# Substitutions in an antibody Fv modelled against a barstar family protein

The target was a barstar family protein from Enterobacterales: MIFKFYEKYPSLDISQVFCARIDPEIRLSSELLKSFYYLLWFPGYFGFNWDALNDCLCDLSWIDSKKIVIIHEKLPELLDGEKVIYLDILSHAVLSWQDDNALDFEVYFKQEDKQQIEELLTLAKRNEESKG

The starting heavy chain (HC) and light chain (LC), each numbered sequentially, were: VH: EVQLQQSGAELVRAGSSVKMSCKASGYTYTSYNINWVKQRPGQGLEWIGYINLDNGVTKYNEKFKGKTTLTVDKSSSTAYMQLRSLTSEDSAVYFCARKLGYGSFGALAYWGQGTTLTVSS VL: DIQMTQTTSSLSASLGDRVTISCRASQDIRNRLNWYQQKPDGTVSLLIYYASTLQSGVPSRFSGSGSGTDYSLTISNLEQEDIATYFCQQARGGQLTFGGGTKLEIK

All structures and outcomes were computed, with a predicted interface score, rather than an experiment, settling each comparison.

## HC Gly101 to Asn and LC Ala91 to Lys

Computed binding went up with HC Gly101 to Asn and LC Ala91 to Lys, and this variant became the working design. Neither original residue had held a steady contact. HC Asn101 hydrogen-bonded to target Glu128, and LC Lys91 formed a salt bridge with target Asp55. Either pairing with an acidic side chain could explain the gain.

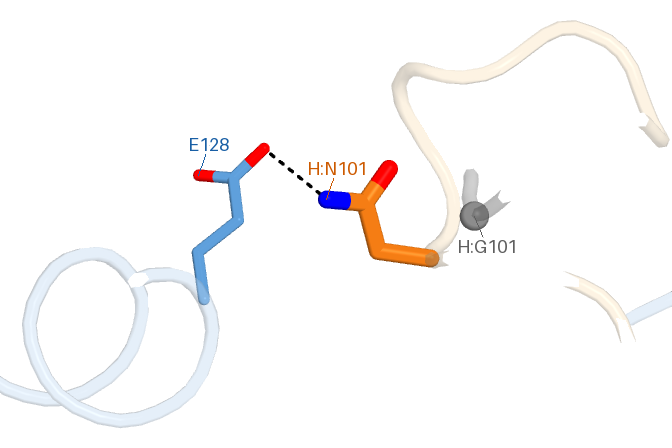
HC Gly101 to Asn is shown beside target Glu128, with the old residue gray, the new orange and the target blue. The close-ups each come from a single predicted structure, whose polar contacts are dashed; a bond that most other predictions lack is treated as absent in the text.

## HC Tyr102 to Phe

HC Tyr102 to Phe alone gave a better predicted binder and was kept. Both rings lay against target Asn54, Ile85 and Ile89, but Phe exchanged contacts with target Trp50 and Asp51 for one with His92. This partly nonpolar patch probably suited a ring without a hydroxyl, which is costly to bury.

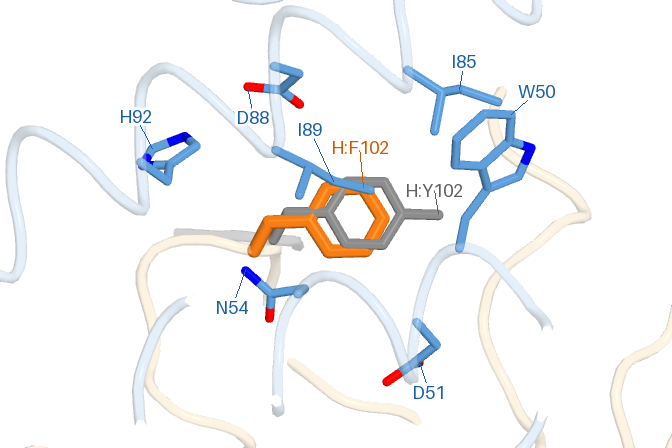
HC Tyr102 to Phe is shown among target residues including Asn54, Ile85, Ile89 and His92.

## LC Tyr50 to Arg and LC Gly94 to Met

The variant with LC Tyr50 to Arg and LC Gly94 to Met was predicted to bind more weakly and was dropped. LC Tyr50 had grazed target Ser96 and Asp100, whereas Arg found no lasting partner. LC Met94 rested against target Tyr45, but this apparently did not offset losses elsewhere, including the hydrogen bond from HC Asn33 to target Asn49.

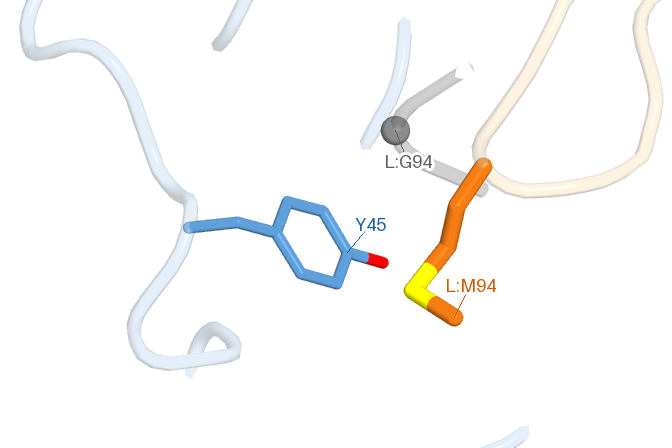
LC Gly94 to Met is shown beside target Tyr45.

## HC Tyr29 to Gly, HC Asn33 to Tyr and HC Leu100 to Ile

Together, HC Tyr29 to Gly, HC Asn33 to Tyr and HC Leu100 to Ile were predicted to be strongly deleterious and were discarded. The complex could not be modelled reliably, so only the old contacts offered clues. Gly removed a ring that had touched target Val84, Ile85, Asp88 and Asn127, and HC Tyr33 may have crowded target Asn49 and Asp51.

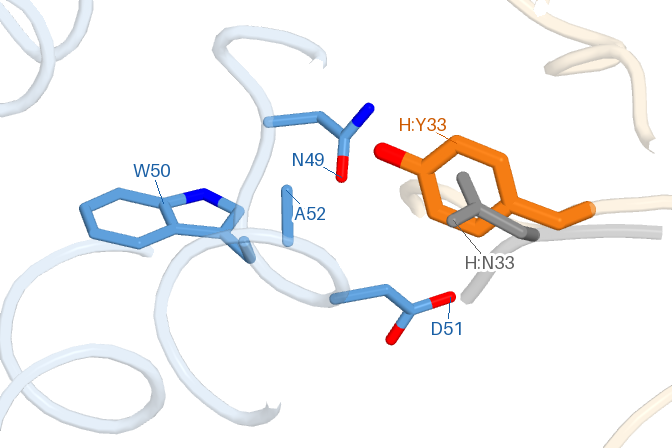
HC Asn33 to Tyr is shown with target Asn49, Trp50, Asp51 and Ala52.

## HC Phe105 to Leu and HC Tyr110 to Phe

HC Phe105 to Leu with HC Tyr110 to Phe was inferior by the score, so the working design stood. The smaller Leu met target Cys58 instead of Ser96, and HC Phe110 lost a marginal contact with target Lys131. HC Phe102 also left target His92, suggesting that the loop had settled less favorably.

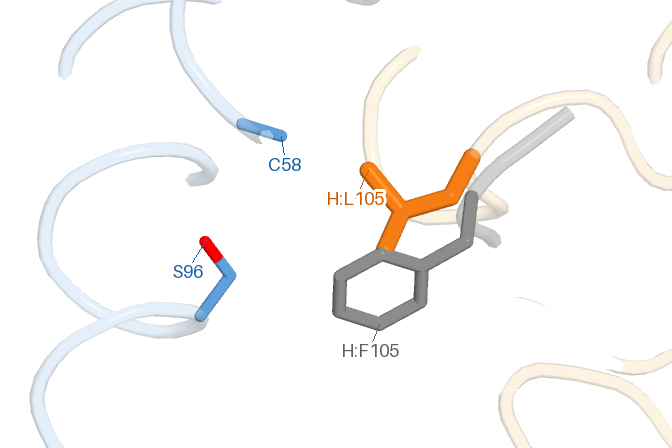
HC Phe105 to Leu is shown with target Cys58 and Ser96.

## HC Tyr32 to Trp and HC Phe102 to Ala

Computed binding went down sharply with HC Tyr32 to Trp and HC Phe102 to Ala, and neither was kept. No dependable binding geometry emerged. Ala probably left a gap against target Ile85, Ile89 and His92, although the bulkier Trp near target Asp51 could also have contributed.

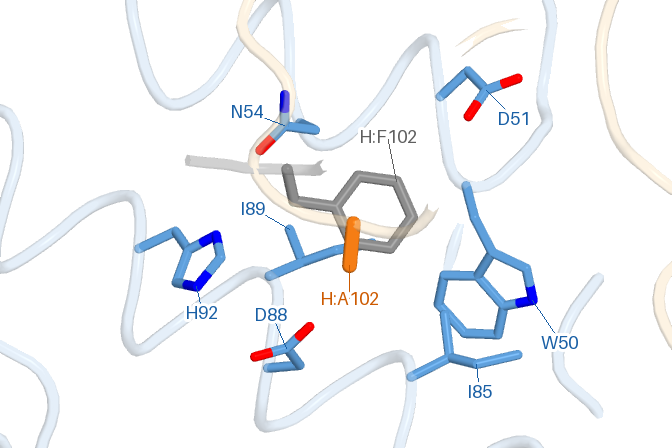
HC Phe102 to Ala is shown among target residues including Trp50, Ile85, Ile89 and His92.

## HC Thr28 to Tyr and HC Tyr110 to Gln

Combining HC Thr28 to Tyr with HC Tyr110 to Gln produced a much poorer predicted binder, which was set aside. HC Tyr28 contacted target Lys131 where Thr had met Asn127, and HC Gln110 had no stable partner. Contacts with target Gly47, Asn49 and Asp88 were lost elsewhere, so the disturbance seemed to spread beyond the substituted sites.

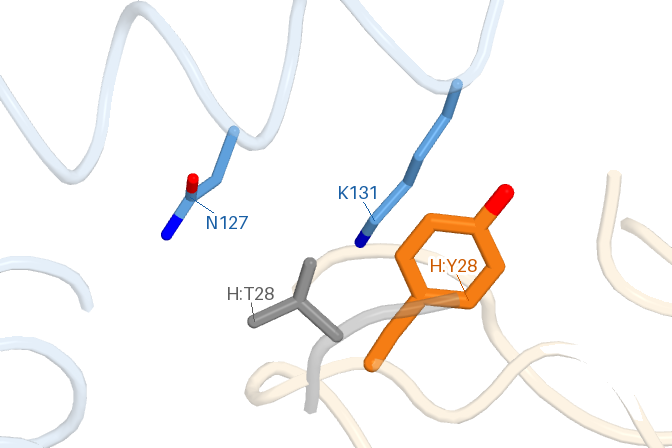
HC Thr28 to Tyr is shown with target Asn127 and Lys131.

## HC Asn52 to Asp, LC Thr53 to Lys and LC Gly93 to Arg

The variant carrying HC Asn52 to Asp, LC Thr53 to Lys and LC Gly93 to Arg was predicted to bind more tightly and became the working design. HC Asp52 added a hydrogen bond to target Asn49, and LC Lys53 made a new salt bridge with target Asp99. LC Arg93 lay against target Tyr45, which Gly had only brushed. Each was a plausible contributor, but none was tested alone.

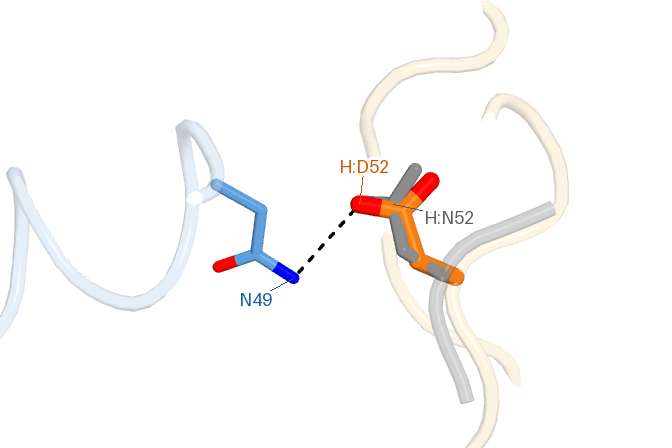
HC Asn52 to Asp is shown beside target Asn49.

## HC Asn33 to Glu, HC Asn101 to Gly and HC Phe102 to Tyr

HC Asn33 to Glu, with the reversions HC Asn101 to Gly and HC Phe102 to Tyr, lowered computed binding and was not retained. Glu placed a negative charge near target Asp51 and Asp55, and Gly gave up the contact with target Glu128. HC Tyr102 kept broad packing but lost the backbone hydrogen bond to target Asn54. Repulsion may have compounded the cost of the reversions.

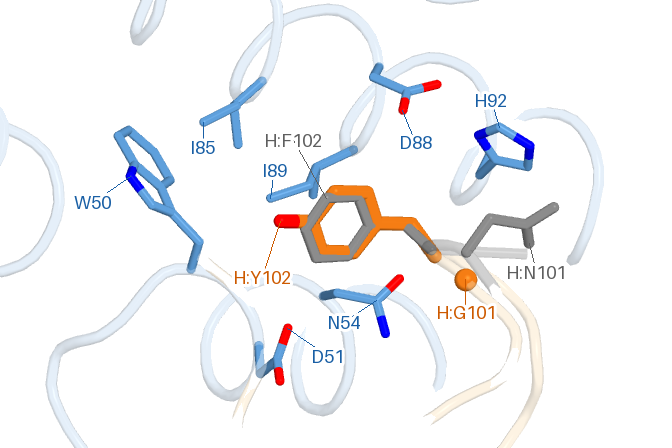
HC Phe102 to Tyr and HC Asn101 to Gly are shown with target residues including Asp51, Asn54, Ile85 and Asp88.

## HC Asp52 to Ser and HC Leu100 to Ile

The pairing of HC Asp52 to Ser and HC Leu100 to Ile was far inferior by the score and was dropped. Ser still touched target Asn49 but lacked the hydrogen bond. Neither Leu nor Ile steadily engaged the target, yet nearby HC Lys99 and HC Phe102 lost their hydrogen bonds to target Asn54. Ile branches close to the backbone and may have reshaped the loop.

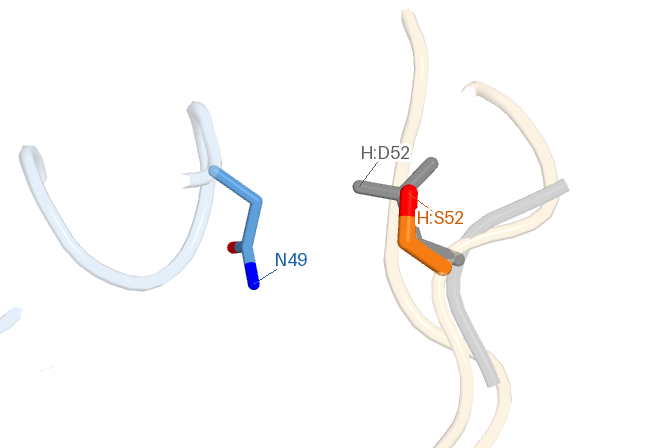
HC Asp52 to Ser is shown beside target Asn49.

## HC Asn101 to Pro and LC Arg93 to Ile

With HC Asn101 to Pro and LC Arg93 to Ile, the Fv was predicted to bind far more weakly, and the working design was unchanged. The binder shifted on the target. Pro traded the contact with target Glu128 for a backbone hydrogen bond to Asn54, while HC Lys99 and HC Phe102 lost their bonds to that residue. LC Ile93 only skimmed target Tyr45.

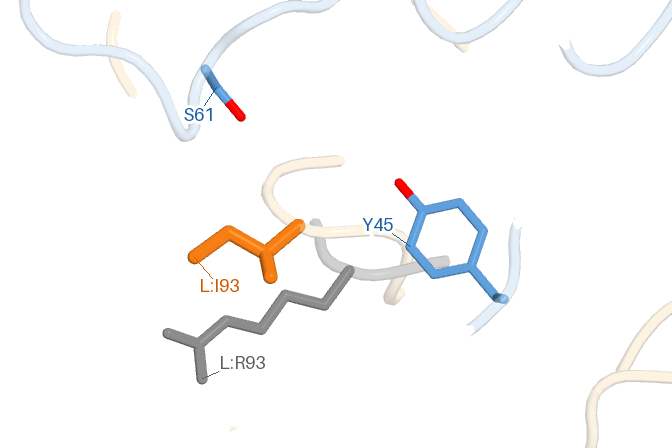
LC Arg93 to Ile is shown near target Tyr45 and Ser61, with the old binder laid onto the new pose.

## LC Arg30 to Asp and LC Arg93 to Leu

LC Arg30 to Asp plus LC Arg93 to Leu was predicted to be highly deleterious and was discarded. LC Arg30 had leaned on target Trp97 and formed a salt bridge with Asp100; Asp did neither. LC Leu93 preserved contact with target Tyr45, making charge reversal beside an acidic surface the likelier, though unproven, cause.

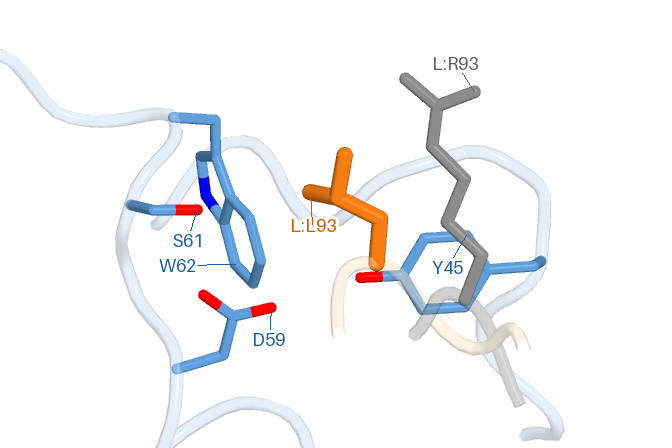
LC Arg93 to Leu is shown with target Tyr45, Asp59, Ser61 and Trp62, with the old binder superimposed on the new pose.

## HC Asn33 to Val and HC Tyr110 to Phe

HC Asn33 to Val with HC Tyr110 to Phe was superior by the score, and both were carried forward. Val stayed against target Asp51 without the hydrogen bonds Asn had made to it and to Asn49, suggesting these were dispensable. HC Phe110 settled against target Lys131, which Tyr had scarcely reached. The same Phe had lacked this contact alongside HC Leu105, so its role appeared to depend on context.

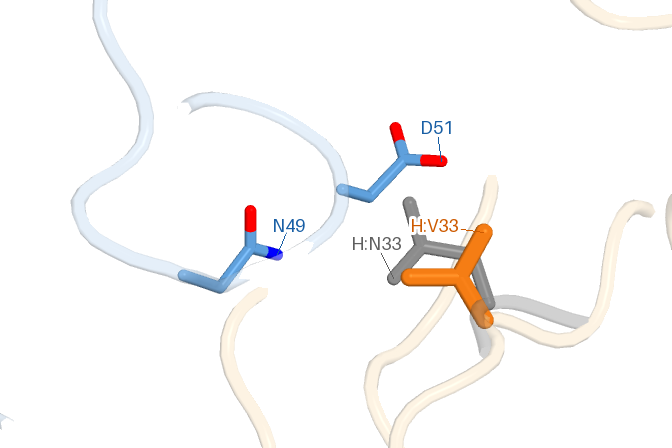
HC Asn33 to Val is shown with target Asn49 and Asp51.

## HC Val33 to Gly and HC Tyr50 to Arg

Computed binding fell steeply after HC Val33 to Gly and HC Tyr50 to Arg, and both were rejected. Gly replaced side-chain packing against target Asp51 with a backbone hydrogen bond. HC Arg50 gained a salt bridge to that aspartate, but LC Lys91 lost its own, so the added charge may simply have competed for an occupied partner.

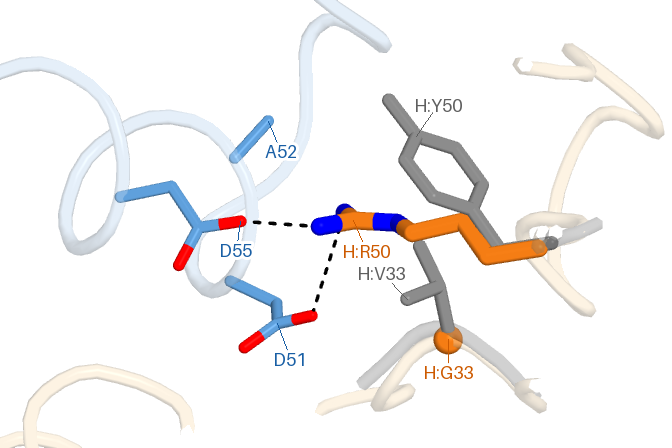
HC Tyr50 to Arg and HC Val33 to Gly are shown near target Asp51, Ala52 and Asp55, with the old binder overlaid on the new pose.

## HC Phe110 to Glu and LC Gln55 to Asp

HC Phe110 to Glu and LC Gln55 to Asp yielded a far poorer predicted binder, which was not kept. The ring contact with target Lys131 disappeared, and no salt bridge replaced it. Like Gln before it, LC Asp55 made no persistent contact. Extra negative charge probably suited this acidic target poorly.

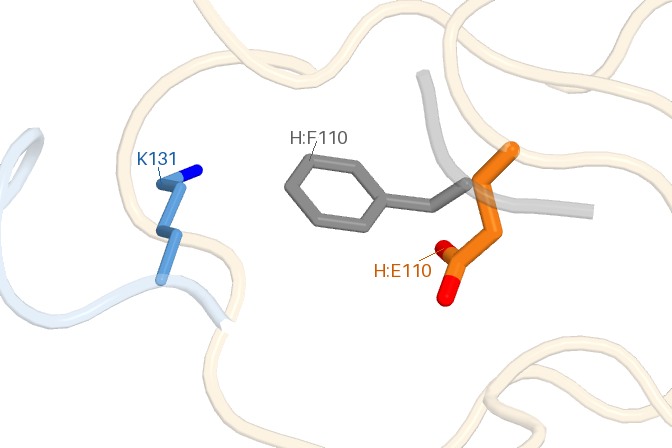
HC Phe110 to Glu is shown beside target Lys131.

## The final design and what the predictions favored

The best design, far superior to the start by the score, was the variant that introduced HC Val33 and HC Phe110. It also retained HC Asp52, HC Asn101, HC Phe102, LC Lys53, LC Lys91 and LC Arg93: VH: EVQLQQSGAELVRAGSSVKMSCKASGYTYTSYVINWVKQRPGQGLEWIGYIDLDNGVTKYNEKFKGKTTLTVDKSSSTAYMQLRSLTSEDSAVYFCARKLNFGSFGALAFWGQGTTLTVSS VL: DIQMTQTTSSLSASLGDRVTISCRASQDIRNRLNWYQQKPDGTVSLLIYYASKLQSGVPSRFSGSGSGTDYSLTISNLEQEDIATYFCQQKRRGQLTFGGGTKLEIK

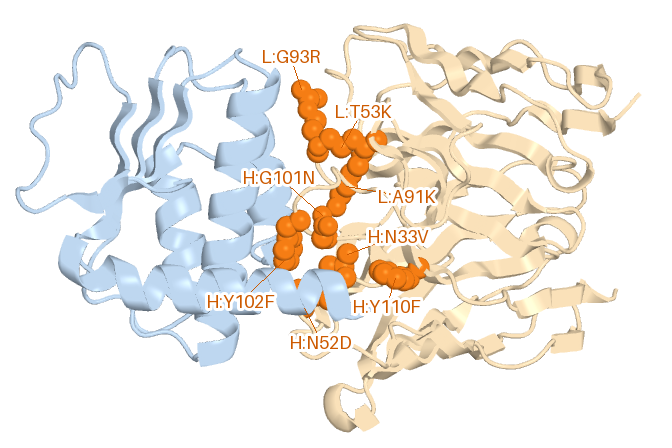
The final complex is shown with the target pale blue, the binder pale orange and side chains that differ from the start as orange spheres.

The predictions favored aromatic packing combined with positive charge. HC Phe102 covered target Trp50, Ile85, Ile89 and His92, and its advantage over Tyr was the only one isolated. Further rings met target Val84 and Ile85 (HC Tyr29), Cys58 and Ser96 (HC Phe105), and Lys131 (HC Phe110). Basic side chains paired with target Asp51 (HC Lys99, LC Lys91), Asp55 (LC Lys91) and Asp100 (LC Arg30, LC Arg32).

More tentatively, they favored compact Val at HC position 33, a hydrogen-bond acceptor at HC 52 for target Asn49, Asn at HC 101 beside target Glu128, and Arg at LC 93 against target Tyr45.

They disfavored variants that removed interface rings, placed Ile at HC 100 or Pro at HC 101, or added a competing Arg near target Asp51. Negative charge near the target's aspartates also accompanied weaker predicted binding; the only added acid that was retained, HC Asp52, had a neutral hydrogen-bonding partner.